Student: The target is NTP pyrophosphohydrolase from Buchananella hordeovulneris: MLTYECVIYSPQGIDECFEWWPHDPSRFADEIESLLRDPGFVDGHECVALKVWRAPEGQFPSDFPARAIVKETYLRCRGAHQAMIVESRVTRPDRTFDHYIASRMPVADPAAWESVTWLGKDGDICSVDVHPEEVFTGEQAVPIFRAYIEQQEFPSRVQWRRVGD

The starting minibinder is: GPGEYRIAYRYDEDDRIVLLELAYRDDDGDVHVIEDEDVPDEVQRIFDSGLPREEQARAVYEYLDEVV

The predicted pose of the binder on its target:
């Protein structure tokens, strides 16, 4: 049995977490899809990020402290419904990690960059520079989140670029 | 209801869960949402209890079935 927690971020930090019981991946994935498809939910202002992580088999999100290392292996989007990035991280017991940014298709021009932004703490504008193919709408992010939740894998068409520490 | 719950929460400064919302499905299949001010003290106590999650869920179900 695999269970998931969704963490919703405002500019000030964690705003809300949620989970479903019984732990039904389809119900959880349906809610994540609903949030990503809603143009008003991840708006880059009140909600700036949505993170999903999976508890180890047979364990539950509530079994772990809020800052447990197991919560640092995840799938996350950041930005706004019309322009977000989708990221994955794999974190090891020693807290080193590999971090990746998803691409909808192979990067055509590695020199082409554009900015994805969201509101940060104290009114700052946060941004990340990514390739055009690494910018998703909420609708485009749905298949990645659903596959992660229901199948513990990513769609084969999605490319992943390893990014720096 | 039929044993299906959604909980929304945050963590306090001591990393304890503070419930913000409970949603459950009753026997007729209707979804009910209980917001934080209306979450019964007993439900919060169960989540604070340290019991395994499946035991907490069962206790919440039994409590809600008795009072609803």
């Amino acid at each position: 049995m695999l269970t998931y927690e969704c963490v919703i971020y405002s500019p000030q930090g964690i705003d809300e977490c949620f989970e479903w019981w019984p732990h039904d991946p389809s119900r959880f994935a349906d809610e994540i899809e609903s949030l990503l498809r809603d143009p008003g939910f991840v708006d880059g202002h009140e909600c700036v990020a949505l993170k999903v992580w999976r508890a180890p088999e047979g364990q539950f999100p509530s079994d772990f402290p809020a800052r447990a290392i197991v919560k640092e292996t995840y799938l996350r989007c950041r930005g706004a419904h019309q322009a977000m990035i989708v990221e994955s991280r794999v974190t090891r017991p020693d807290r080193t990690f590999d971090h990746y940014i998803a691409s909808r298709m192979p990067v055509a021009d590695p020199a082409a960059w554009e900015s994805v932004t969201w509101l940060g703490k104290d009114g700052d504008i946060c941004s990340v520079d990514v390739h055009p193919e690494e910018v998703f709408t909420g609708e485009q992010a749905v298949p990645i989140f659903r596959a992660y939740i229901e199948q513990q894998e990513f769609p084969s068409r999605v490319q992943w670029r390893r990014v720096g520490d | 209801g039929p044993g299906e719950y959604r909980i929304a929460y945050r963590y306090d400064e001591d990393d304890r869960i503070v419930l913000l919302e409970l949603a459950y499905r009753d026997d007729d299949g209707d979804v009910h949402v209980i917001e934080d001010e209306d979450v019964p003290d007993e439900v919060q106590r169960i989540f604070d209890s340290g019991l395994p999650r499946e035991e907490q869920a069962r206790a919440v179900y039994e409590y809600l079935d008795e009072v609803v």

Tutor: All structures and binding changes here are a model's predictions, not observations.

Student: Round one makes Y9K and A57L in the binder. Y9 pairs backbones with target C17, hydrogen-bonds to E5 and E19 and packs against F18; A57 touches target W21. What happens?

Tutor: The pair is computed to be unfavorable, with no reliable pose. Losing the ring or crowding W21 could be responsible.

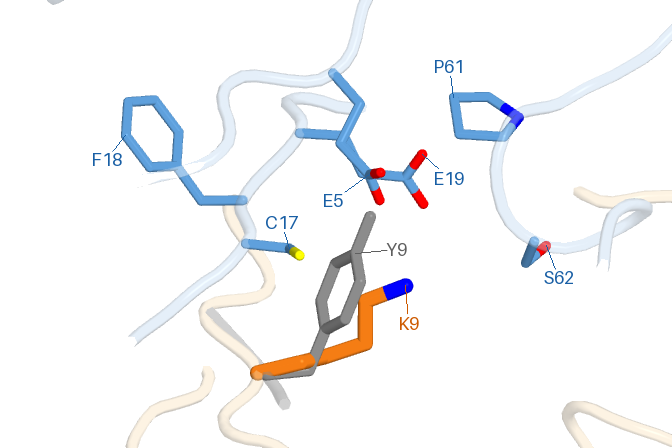
Y9K near target E5, C17, F18 and E19, with the old side chain gray, the new orange and target residues blue. Each close-up shows one of several predicted models, with close polar atoms joined by dashes; only those that persist from model to model count as bonds in the text.

Student: What about Y9P with Y11W? Y11, on the same first strand, hydrogen-bonds to target E5 and K71.

Tutor: They are predicted to be severely damaging, and the pose is again uncertain. Proline lacks the backbone NH for strand pairing and tryptophan lacks the hydroxyl, so either may contribute.

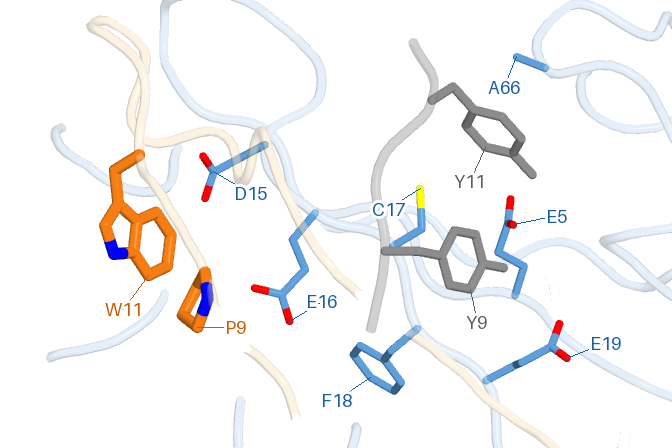
Y9P and Y11W, laid onto the parent's pose, near target E5, C17, E19 and A66.

Student: E54M changes a second-helix residue that grazes target W21 and F60.

Tutor: It is predicted to be tolerated, without gain, so the parent stays. Methionine makes no lasting contact, and glutamate apparently offers little in this pose.

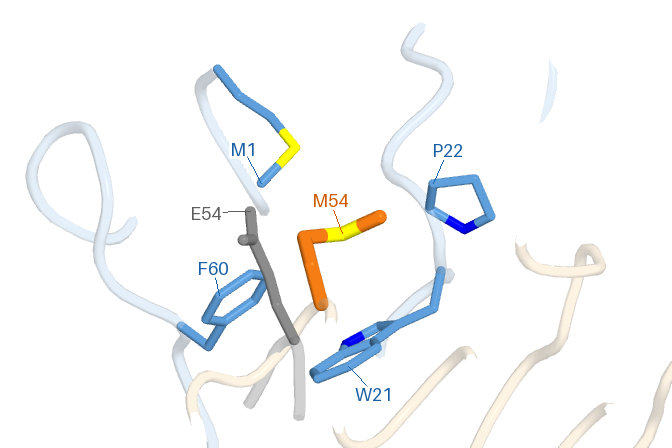
E54M near target W21 and F60.

Student: And E4G? E4, early in the first strand, packs against target W20 and P22 and forms a salt bridge with R27.

Tutor: This is computed to be strongly favorable and becomes the parent. Glycine only brushes the target, but binder Y11 gains contacts with target F64 and P65, and binder E54 hydrogen-bonds to W21. Removing the side chain may let the binder settle differently.

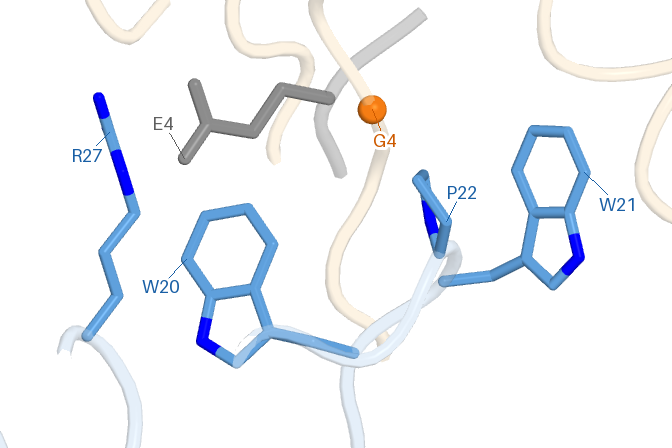
E4G near target W20, P22 and R27.

Student: Next come L20R and R53M. L20, in the second strand, touches target E16. R53, in the second helix, forms salt bridges with target E19 and D63.

Tutor: Together they are predicted to be very damaging. Neither new residue holds on to the target. Losing a positive charge between acidic residues is plausible as a cause, though L20R may share the blame.

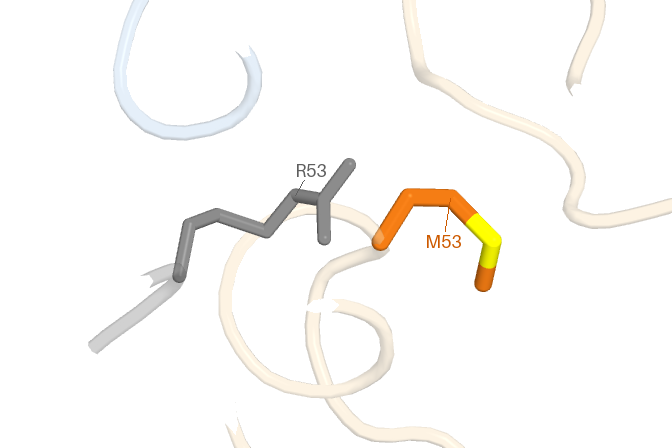
The R53M site, with the old binder laid onto the new pose and no target residue close enough to draw.

Student: How does E54A fare, with E54 now bonded to target W21?

Tutor: It is computed to be unfavorable. Alanine cannot hydrogen-bond through its side chain, and binder R53 loses its bridge to target E19, suggesting the helix shifts.

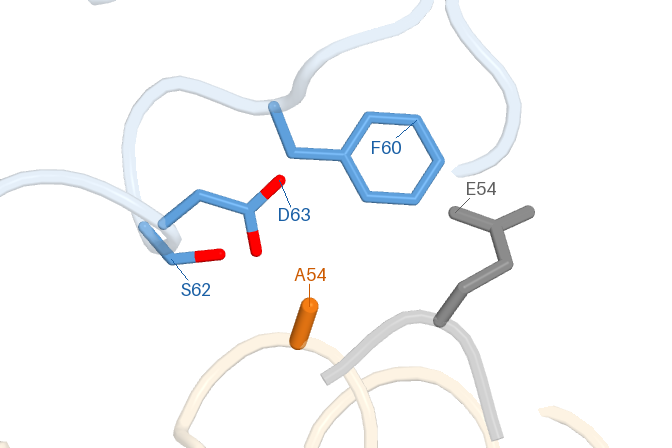
E54A near target F60, S62 and D63, with the old binder laid onto the new pose.

Student: Take Y5F with R58E. Both old residues pack against target W21, and Y5 also pairs with its backbone.

Tutor: The combination is predicted to be damaging. F5 keeps tyrosine's contacts, while E58 loses touch and binder E54 and Y61 lose theirs with W21. That points toward the charge reversal without isolating it.

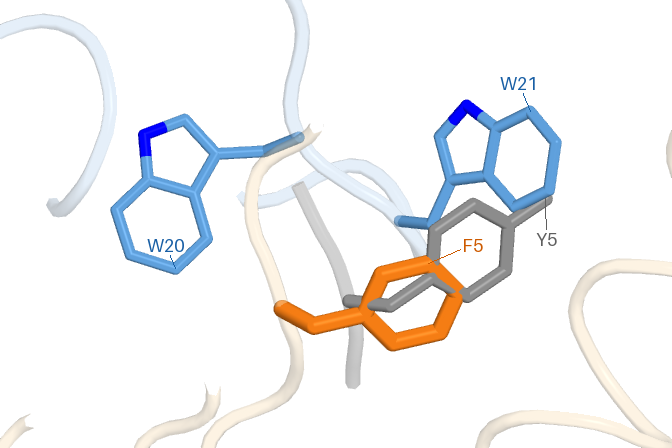
Y5F beside target W20 and W21.

Student: What of Y9H alone? In this parent, Y9 hydrogen-bonds to target E5 and touches C17, F18 and S62.

Tutor: It is computed to be highly unfavorable. Histidine keeps the C17 contacts but loses the rest. Tyrosine's larger ring and far-reaching hydroxyl probably both matter.

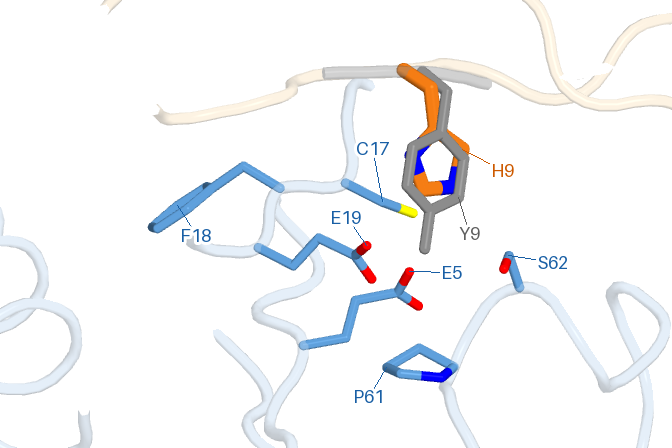
Y9H among target E5, C17, F18 and S62.

Student: Then G4Q and R53P? G4 skims target W20 to P22, while R53 bridges to E19 and D63.

Tutor: These are predicted to be damaging. Q4 packs against target W20 and R27, but P53 makes no stable contact. Proline removes the charge and may distort the helix; glutamine's share is unclear.

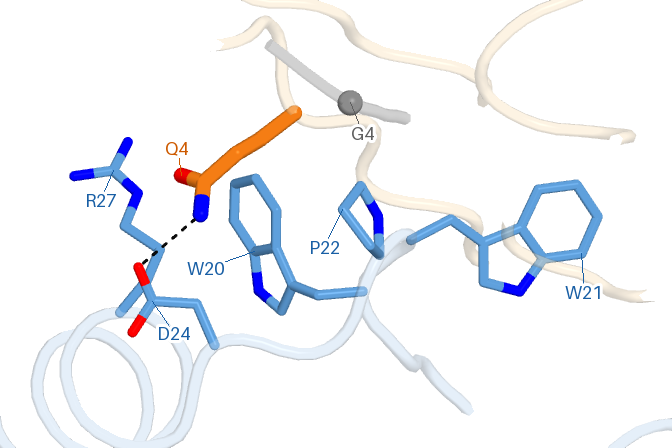
G4Q near target W20, P22 and R27.

Student: E54T puts threonine in place of the glutamate bonded to target W21.

Tutor: That is computed to be strongly unfavorable. T54 only skims target G58 and F60, and W21 trades binder R58 and Y61 for other partners. Threonine is probably too short, and its branching suits helices poorly.

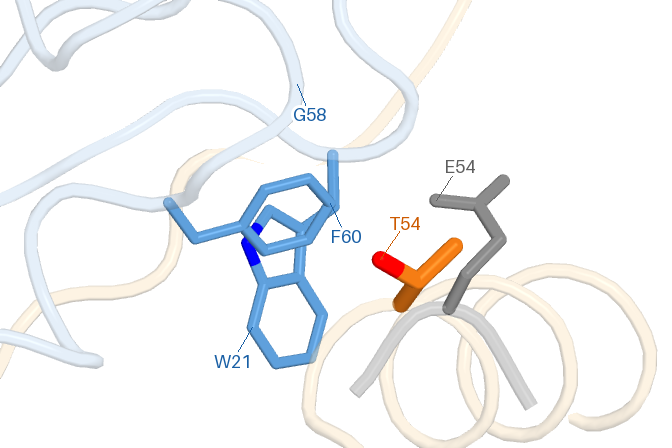
E54T near target W21, G58 and F60.

Student: Suppose Y11R comes with E54S. Y11 packs against target C17, P65 and A66 and bonds to F64 and K71; E54 holds W21.

Tutor: The predicted effect is damaging. R11 bonds to the target backbone at S62 and F64 but brings positive charge near K71, while S54 loses W21. Either could account for it.

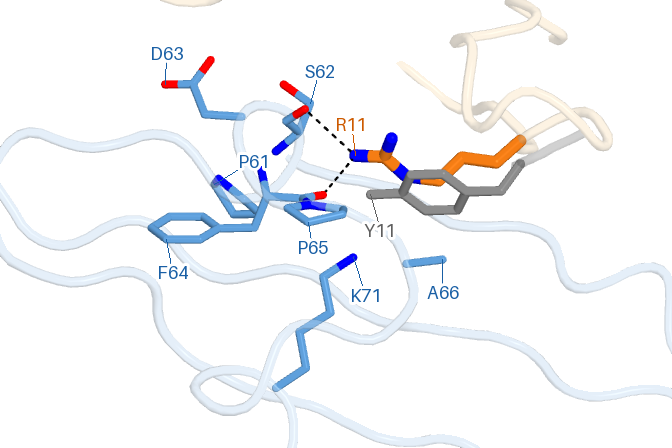
Y11R near target S62, F64, A66 and K71.

Student: Y5W enlarges the ring lying against target W21. How does that go?

Tutor: It is predicted to be severely damaging. W5 keeps the same contacts, yet binder E54 loses its bond to W21 and R53 its bridge to E19. The extra bulk may displace the helix.

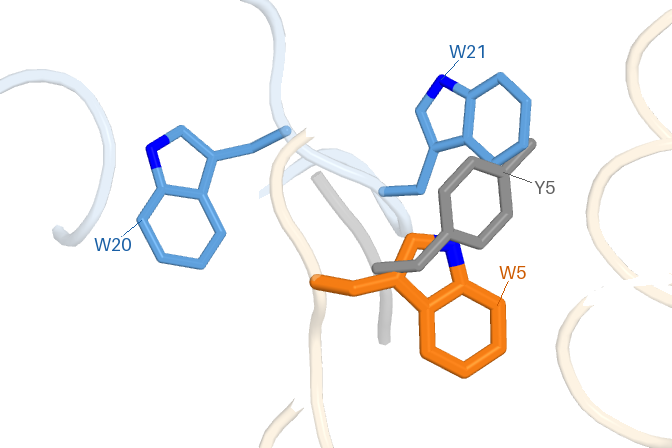
Y5W beside target W20 and W21.

Student: R53K keeps the charge that pairs with target E19 and D63.

Tutor: It is computed to be unfavorable. Lysine retains D63 but loses E19 and a hydrogen bond to target S62. Arginine's broad tip seems better at spanning these partners.

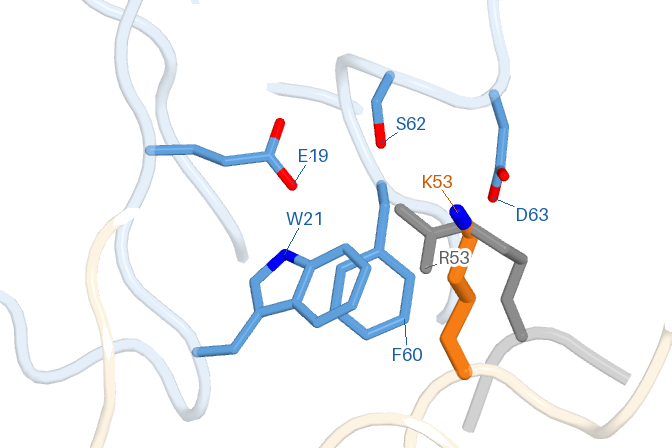
R53K near target E19, S62 and D63.

Student: What about D15R with R58E? Binder D15, in the second strand, touches target P65 and bonds to the A66 backbone; R58 lies against W21.

Tutor: The pair is predicted to be very damaging. R15 sits near target R67, where repulsion is likely, and E58 again loses contact. Their effects cannot be separated.

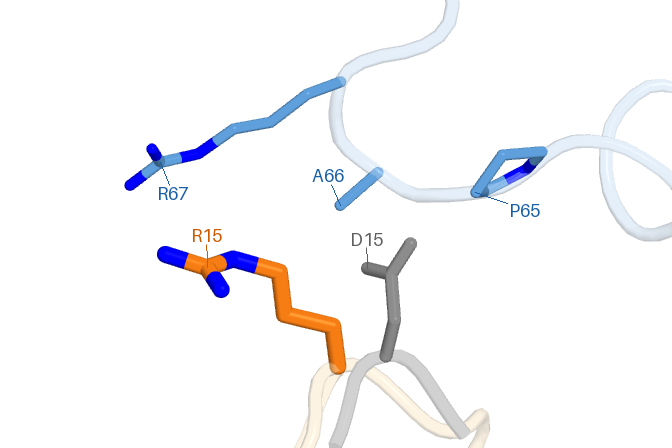
D15R near target P65, A66 and R67.

Student: V43S alters a first-helix residue with no lasting target contact.

Tutor: It is predicted to be highly advantageous and joins E4G in the parent. Serine makes no steady contact either. Binder V31 gains target W20, while Y11 loses F64 and P65 and E54 loses its W21 bond, so that bond is not always needed. The contacts do not explain the gain.

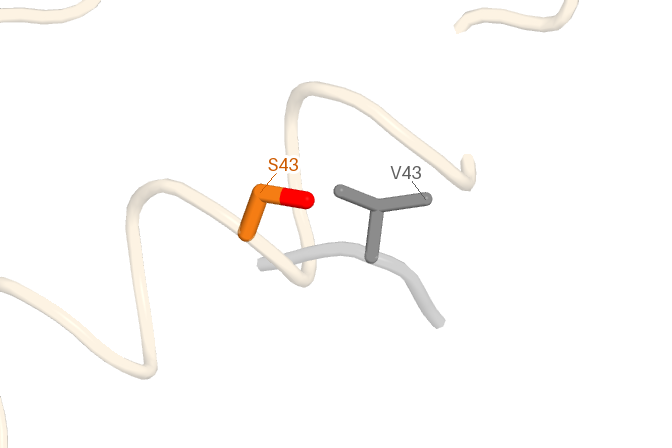
V43S, with no target residue close enough to draw.

Student: And D15F? Binder D15 now touches target P65 and forms a salt bridge with R67.

Tutor: The change is computed to be strongly unfavorable. Phenylalanine packs against target A66, which evidently cannot replace the charge pairing.

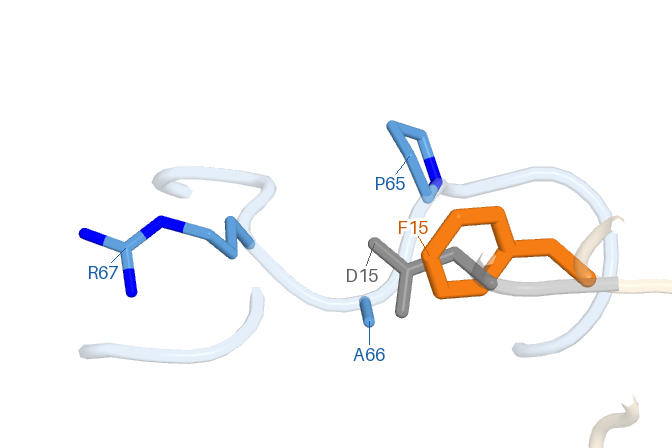
D15F near target P65, A66 and R67.

Student: Consider I7L with P40K. I7 pairs backbones with target E19 and packs against it; P40, in the first helix, has no steady target contact.

Tutor: They are predicted to be advantageous, and both are kept. L7 repeats isoleucine's contacts and K40 adds none, so the reason is unclear and neither can take sole credit.

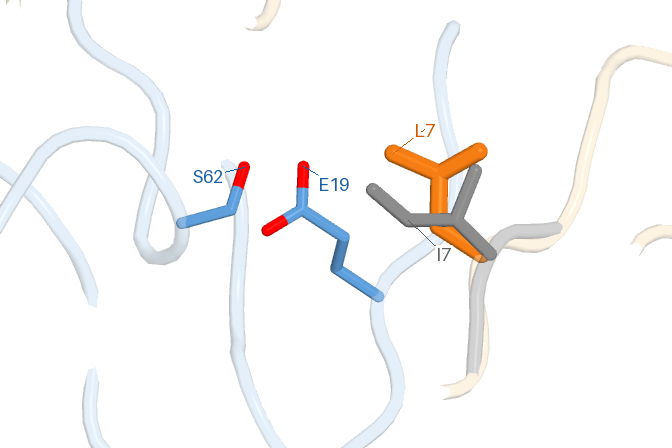
I7L near target E19 and S62.

Student: Which design comes out best?

Tutor: The one carrying E4G, I7L, P40K and V43S, with a confidently modelled interface and far better predicted binding than the start: GPGGYRLAYRYDEDDRIVLLELAYRDDDGDVHVIEDEDVKDESQRIFDSGLPREEQARAVYEYLDEVV

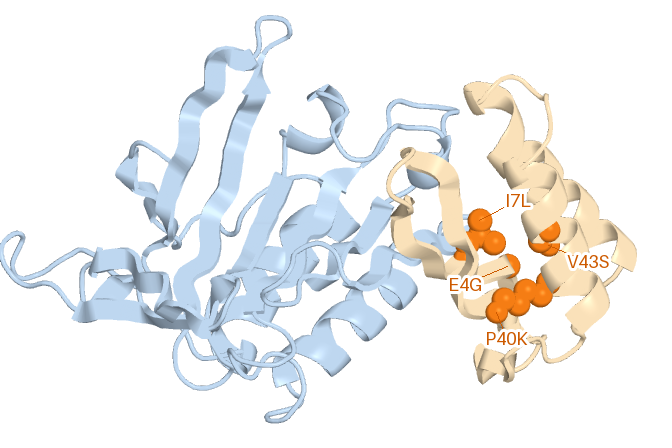
The final complex, with the target pale blue, the binder pale orange and changed side chains as orange spheres.

Student: So what does this target want from a binder?

Tutor: The predictions favor a strand whose positions 5, 7 and 9 pair with the target backbone at W21, E19 and C17. They favor tyrosine at 9 for target E5 and E19, and probably at 11 for K71. Aspartate suits 15, near target P65 to R67, and arginine suits 53, near D63. Binder R6 bridges to target E31, and A57, R58 and Y61 touch F60, though none is tested alone.

Glycine is favored at 4, serine at 43, and leucine at 7 together with lysine at 40. The predictions argue against tryptophan at 5, histidine at 9, phenylalanine at 15, lysine at 53 and short side chains at 54. Proline at 9 or 53 and charge reversals at 15 or 58 also look risky, though they appear only in paired mutations.